A binder for this site on sulfhydryl oxidase had to cover a surface rich in prolines, cysteines and aromatic rings while accommodating the charged side chains scattered among them. Burying nonpolar surface is generally favorable, but any polar group stripped of water along the way needs a new partner. The problem was explored by mutating a 65-residue minibinder. Every structure and every effect on binding described here was computed, and none was measured.

The target sequence was: MTKENTKQKTSTSKDTPSIVDGTSLANSRSDCPPDVEALGRGTWTLLHSIAASYPESPSKSQQSDLLSFVKLFSKLYPCWVCAEDFTTYMGREVPRVGSRDEFGKWLCGAHNDVNRKLGKPQFDCSRWQERWRTGWNDGRCD

The starting binder sequence was: NYTLSEVIDAVIEQSFPYADAIEEKFEAAFEELMEAAAQNGLTEEYSREEIREAFRLQVIDKFFS

A model of the two together, with the target as the first chain:
Amino acid sequence: MTKENTKQKTSTSKDTPSIVDGTSLANSRSDCPPDVEALGRGTWTLLHSIAASYPESPSKSQQSDLLSFVKLFSKLYPCWVCAEDFTTYMGREVPRVGSRDEFGKWLCGAHNDVNRKLGKPQFDCSRWQERWRTGWNDGRCD
Amino acid sequence: NYTLSEVIDAVIEQSFPYADAIEEKFEAAFEELMEAAAQNGLTEEYSREEIREAFRLQVIDKFFS
Repeated sequence: MTKENTKQKTSTSKDTPSIVDGTSLANSRSDCPPDVEALGRGTWTLLHSIAASYPESPSKSQQSDLLSFVKLFSKLYPCWVCAEDFTTYMGREVPRVGSRDEFGKWLCGAHNDVNRKLGKPQFDCSRWQERWRTGWNDGRCD
Repeated sequence: NYTLSEVIDAVIEQSFPYADAIEEKFEAAFEELMEAAAQNGLTEEYSREEIREAFRLQVIDKFFS
């Protein structure tokens, strides 16, 4: 039984989204469930953006909320296989919620842990704010 | 001539086209993968445990990378 049609996928020529009219909406398939890669990219973008917006000197309430959020996120993420690895990382490295920089570095470490298992390059976590908050110091994001 | 990664990708796209409850479908998809791997000669190169771990990691790559 040949389950693969080699590559039975919808690699249709996609329209460029340079136009902001209804053509962009049709190409994005905004009325369909998101594909799994869009979910993964969006998730890390959201998590790192939460770190980037987190206060440098957070209140006790803000620290408690962030810790609770990370724990609940790991329970609710729709890829339970992925959540197991994230939960294991949290057991090894308790989230550091005492400042923006500490949490950003903790999250970068979690991201590196996933990428290491996938054989992907490791990110220099001392530069996480250039990547996710301020833009690179060489001005390429300006 | 398909690599393990290519066979896994095909199974992932067939089994998880959208964000669904992965755990509910994971084991059935893995058994389909084992059948496809055998048909492509990959079970001579990789153990069941190795194929399962590769499958798990590629799911993570798609869903959480």

Each mutant was made from, and compared with, the best design up to that point, termed the reference.

The first mutant combined Gln39Tyr in helix 2 of the binder with Phe63Ile in helix 3. The starting design could not be placed reliably on the target, so neither original residue had assignable contacts. The pair likely made the binder a looser one and was discarded. Its placement remained uncertain, leaving no structural explanation.

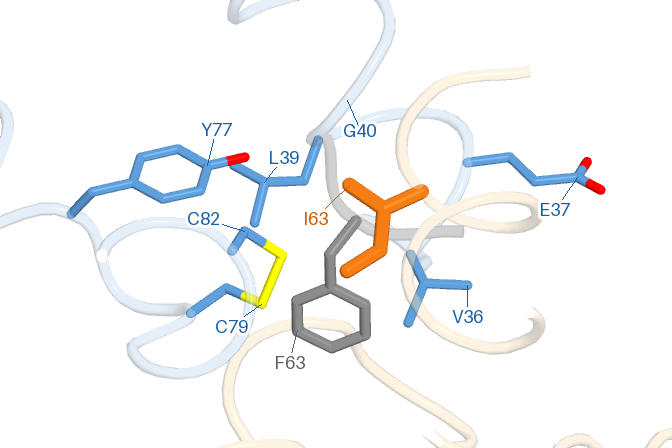
Phe63Ile is shown with target residues including Val36, Tyr77 and Cys79, with the old side chain in gray, the new one in orange and the target residues in blue. The close-ups each come from a single predicted structure, whose polar contacts are dashed; the discussion ignores those that don't recur across predictions.

Ala19Pro altered the loop ahead of helix 2, where the alanine likewise had no defined partners. When it was introduced, the predicted complex was far tighter, and this mutant became the reference. The binder now took up a definite position, with its proline against Pro34, Val36, Leu39 and Pro78 of the target. Proline restricts the backbone and offers a compact nonpolar ring, so it may have both shaped the loop and complemented this hydrophobic patch.

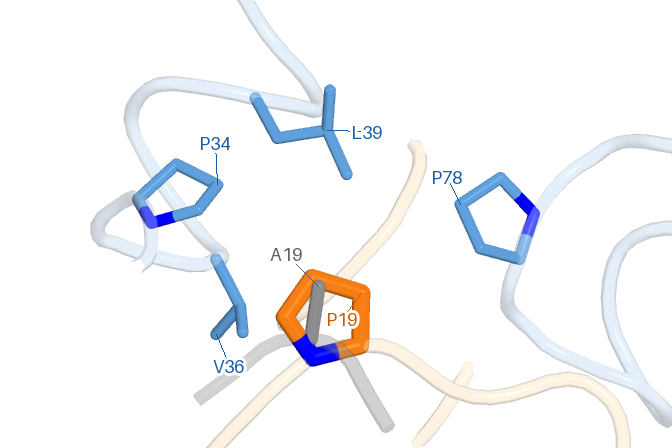
Ala19Pro is shown with target residues Pro34, Val36, Leu39 and Pro78.

Asp61Glu lengthened an acidic side chain in helix 3 that rested on target Leu118 and formed a salt bridge with target Lys120. The Asp61Glu form was predicted to grip the target about as tightly as the reference, which was retained. Glutamate kept the leucine contact without the salt bridge, suggesting that this ion pair contributed little.

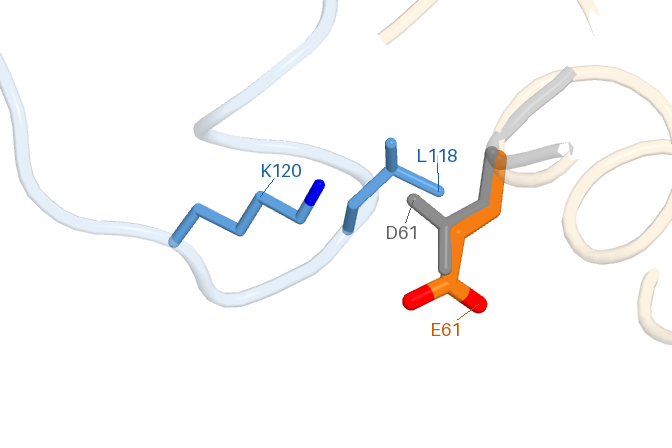
Asp61Glu is shown with target residues Leu118 and Lys120.

Ala21Val and Glu45Tyr changed two binder loop residues, of which Ala21 touched target Pro78 and Glu45 had no lasting contact. Carrying both, the binder formed a stronger modelled interaction and became the reference. Its Val21 lay against target Cys79 and made backbone-to-backbone hydrogen bonds with target Pro78 and Trp80, while its Tyr45 found no steady partner. The β-branched valine may have favored an extended backbone suited to this pairing, although neither mutation was tested alone.

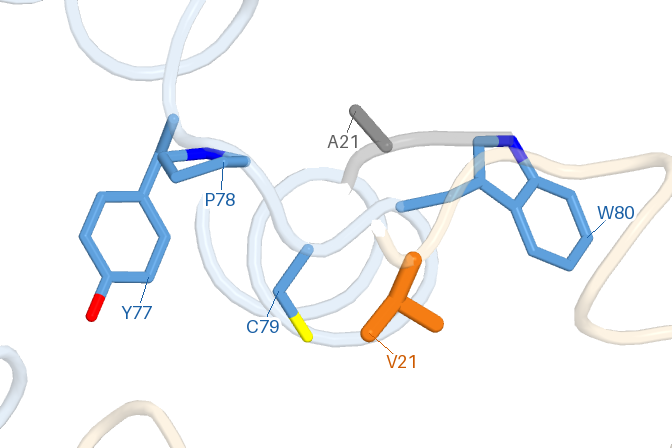
Ala21Val is shown with target residues Tyr77, Pro78, Cys79 and Trp80.

Arg56Tyr and Leu57Phe placed aromatic rings side by side in helix 3. The arginine had touched target Val81 and paired with target Asp85, though near the like charge of target Lys117, and the leucine had met target Leu118. This variant showed greatly reduced predicted binding and was dropped. No reliable binding mode remained. Loss of the salt bridge or crowding by either ring could have been responsible.

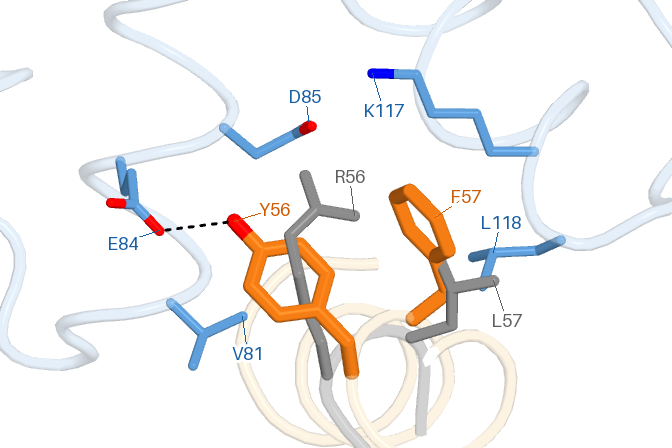
Arg56Tyr and Leu57Phe are shown with target residues Val81, Glu84, Asp85, Lys117 and Leu118.

Pro19Trp replaced the loop proline, then seated against target Val36, Leu39 and Pro78, while Lys62Asn replaced a helix 3 lysine that also touched Val36. Together they likely made a far looser binder, and the reference stood. The mutant could not be positioned with confidence. Tryptophan may have been too bulky for the proline's place, but the shorter, neutral asparagine could also have contributed.

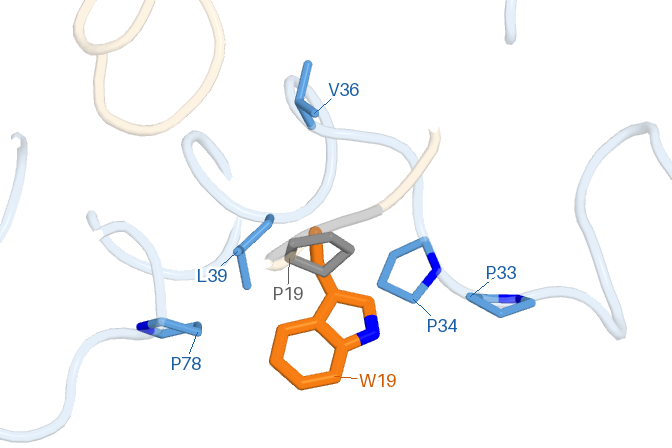
Pro19Trp is shown with target residues Pro33, Pro34, Val36, Leu39 and Pro78.

Arg56His and Lys62Trp exchanged two basic residues of helix 3, the first engaging target Val81 and Asp85 and the second target Val36. When they were introduced, the computed complex was much weaker, and neither was kept. The binder again lacked a dependable orientation. Histidine, shorter than arginine and mostly uncharged, would probably be a poor partner for the aspartate, although its effect could not be separated from that of the tryptophan.

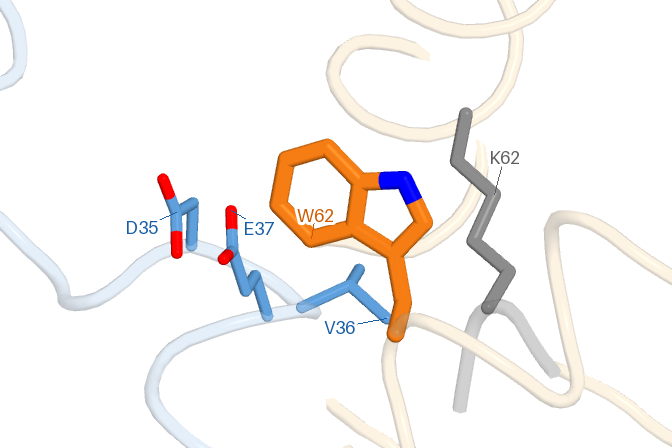
Lys62Trp is shown with target residues Asp35, Val36 and Glu37.

Tyr18Met changed a loop residue lying on target Pro33, and Val59Trp a helix 3 residue lying on target Val81. This form was predicted to grip the target far less tightly and was set aside. Its contacts could not be established. Aromatic rings stack well on proline, so the methionine may have given up a useful contact, or the tryptophan may have overfilled the valine's space.

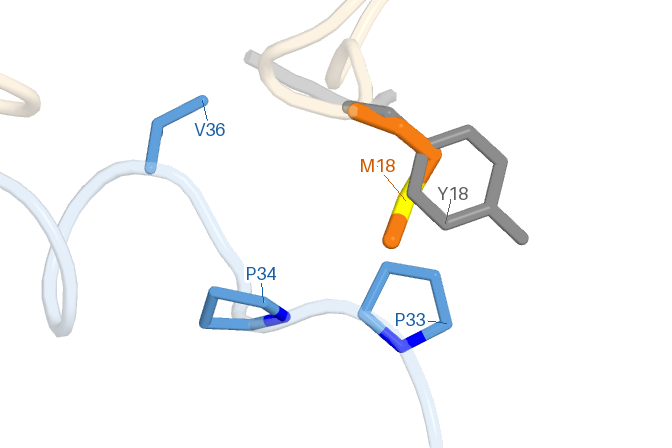
Tyr18Met is shown with target residues Pro33, Pro34 and Val36.

Pro19Val was next paired with Lys62Asn, altering the proline on target Val36, Leu39 and Pro78 and the lysine on target Val36. Carrying these mutations, the binder formed a predicted interaction far weaker than that of the reference, which remained in place. The valine reached Leu39 and Pro78 but not Val36, and the asparagine only grazed target Val36 and Glu37. Poorer coverage of Val36 was a plausible cause. However, both replacements of the proline came with Lys62Asn, so neither position could be blamed alone.

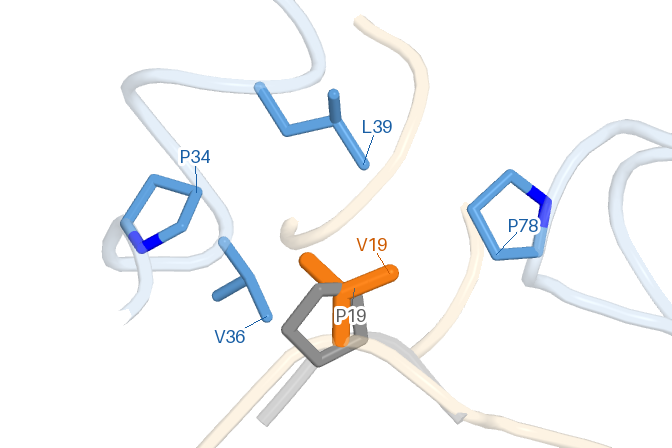
Pro19Val is shown with target residues Pro34, Val36, Leu39 and Pro78.

Asp61Glu was then made in the current reference, where the aspartate still met target Leu118 and paired with target Lys120. The variant showed essentially unchanged predicted binding and was not adopted. Glutamate touched both residues without forming a salt bridge, again implying that the ion pair was dispensable.

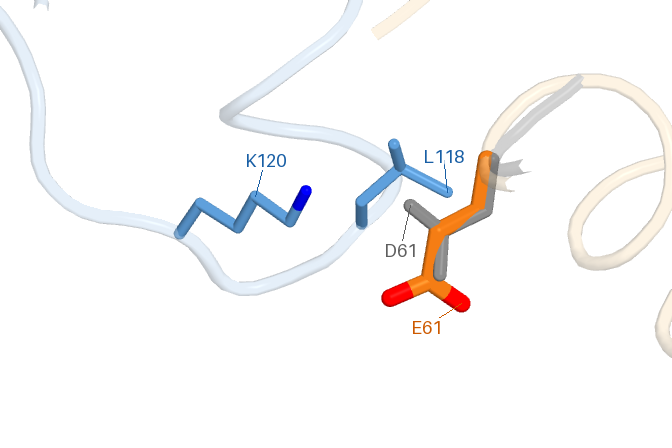
Asp61Glu is shown beside Leu118 and Lys120 of the target.

Glu23Tyr and Phe26Ile lay in helix 2, where both original residues contacted target Trp80 and the phenylalanine also covered target Val81. The pair likely loosened binding greatly and was rejected. The tyrosine still met Trp80, but the isoleucine reached only Val81. Loss of aromatic packing against the tryptophan may have been costly, though the tyrosine's share was unknown. A new salt bridge from binder Lys62 to target Glu37 did not compensate.

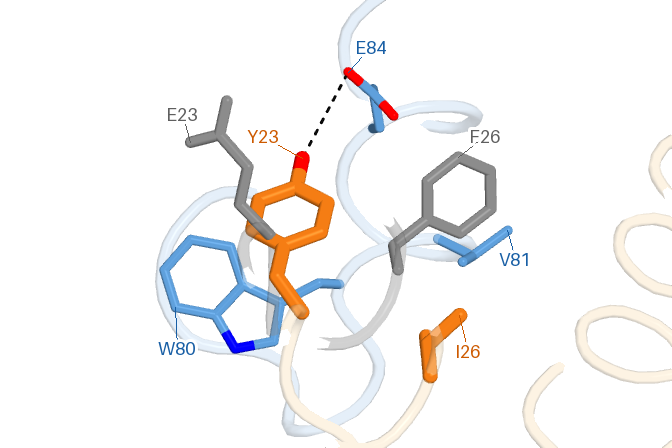
Phe26Ile and Glu23Tyr are shown with target residues Trp80, Val81 and Glu84.

Ser5Glu added a charge in helix 1, at a position with no persistent target contact. With it introduced, the modelled complex was about as tight as before, and the reference was unchanged. The glutamate also stayed clear of the target, which probably explained the result. Binder Lys62 again paired with target Glu37, without evident benefit.

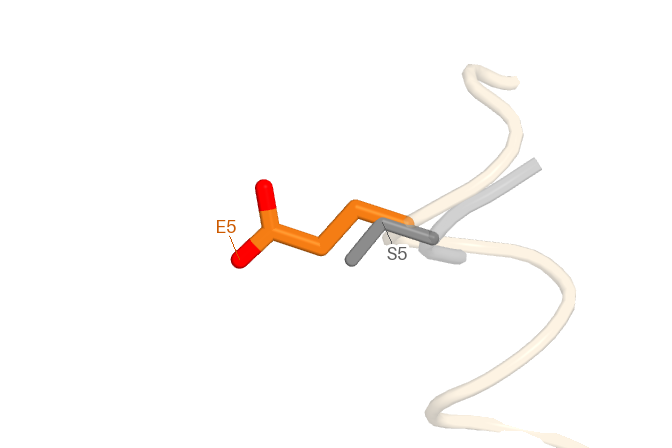
Ser5Glu is shown with no target residue close enough to be drawn.

Asp20Ile and Val21Ile changed neighboring loop residues. The aspartate had only brushed target Pro78, whereas the valine touched target Cys79 and paired with the backbone of target Pro78 and Trp80. This form gripped the target less tightly in the prediction and was not retained. The same contacts persisted and so did not explain the loss. One possibility was that aspartate better suited the loop's shape or exposure to water.

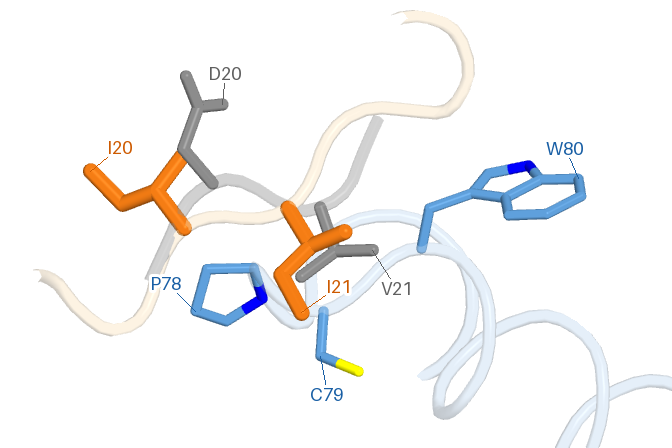
Val21Ile and Asp20Ile are shown with target residues Pro78, Cys79 and Trp80.

Tyr18Trp enlarged the loop's ring on target Pro33, while Phe26Ile removed the helix 2 ring on target Trp80 and Val81. With both, the binder's computed interaction was far weaker than that of the reference, and the mutant was abandoned. No trustworthy arrangement emerged. Phe26Ile had now appeared in two strongly disfavored mutants, which cast suspicion on it without isolating it.

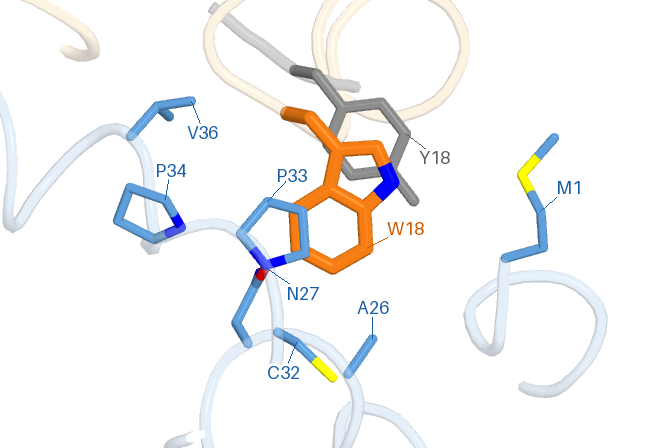
Tyr18Trp is shown with target residues including Cys32, Pro33, Pro34 and Val36.

Tyr18Ser removed the ring resting on target Pro33, and Arg52Met changed a helix 3 residue that only skimmed target Trp80. The variant showed sharply reduced predicted binding and was discarded. Neither new residue held a contact. Binder Pro19 lost target Leu39, and binder Val21 lost both target Cys79 and its hydrogen bond to target Pro78. Binder Pro19 and Ile22 now met Cys79, and binder Leu57 reached target Lys117. This shift suggested that the tyrosine had helped to align the loop, although Arg52Met could not be excluded.

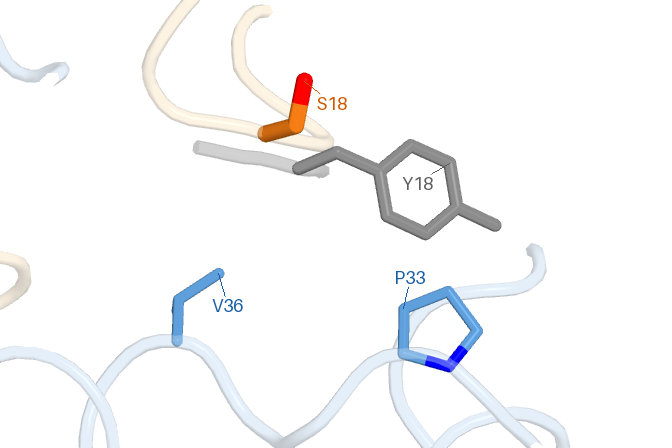
Tyr18Ser is shown with target residues Pro33 and Val36.

Ile22Ser, at a loop position in marginal contact with target Trp80, was combined with Asp61Glu, where the aspartate touched target Leu118 and paired with target Lys120. The pair likely made a tighter binder, which became the reference. The serine remained marginal and the glutamate kept only Leu118, while binder Lys62 left target Val36 and binder Ser65 lost a backbone hydrogen bond to target His111. These contacts did not account for the gain. Because Asp61Glu alone had been neutral, the result pointed to Ile22Ser, by itself or in combination, perhaps because a small polar residue better suited a loop position scarcely covered by the target.

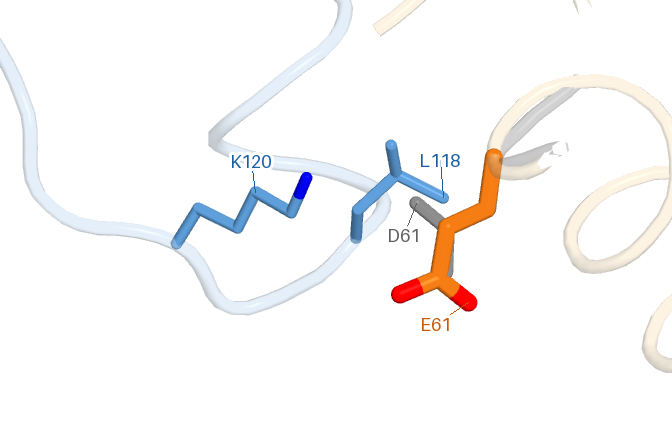
Asp61Glu is shown together with target Leu118 and Lys120.

This last mutant was the best overall. It carried Ala19Pro, Ala21Val, Ile22Ser, Glu45Tyr and Asp61Glu, had a confidently modelled interface, and was predicted to bind far better than the starting design.

Its sequence was: NYTLSEVIDAVIEQSFPYPDVSEEKFEAAFEELMEAAAQNGLTEYYSREEIREAFRLQVIEKFFS

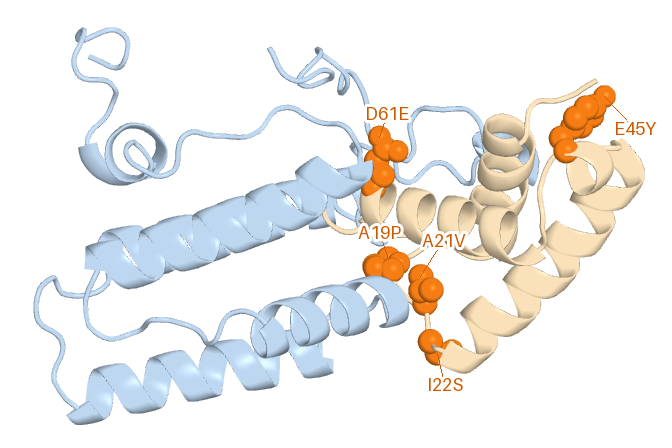
The whole final complex is shown with the target in pale blue, the binder in pale orange and the side chains that differ from the start as orange spheres.

Taken together, the predictions favored a binder loop fitted closely to the target's proline-rich surface. It had tyrosine at position 18 against target Pro33, proline at 19 against target Val36, Leu39 and Pro78, and valine at 21 with its backbone bonded to target Pro78 and Trp80. Of these, only the proline's benefit was isolated. A small polar residue appeared preferable at 22. In the binder's helices, the favored designs kept an aromatic ring at 26 over target Trp80 and Val81, a long basic side chain at 56 facing target Asp85, aliphatic residues at 57 and 59, and lysine at 62, which finally paired with target Glu37. Either acidic residue served at 61.

Hydrophobic residues near the binder's C-terminus completed the modelled interface, though their individual contributions were not tested. Binder Ile60 lay on target Val81, Cys82 and Asp85, binder Phe63 on target Val36 and Cys79, and binder Phe64 among target Trp44, Phe73, Tyr77 and Phe86. Both phenylalanines also made backbone hydrogen bonds to the target. Subject to the ambiguity of paired mutations, the predictions argued against large rings in place of compact contact residues, removal of the interface aromatics or of binder Arg56, and added hydrophobic bulk at binder positions 20 and 21.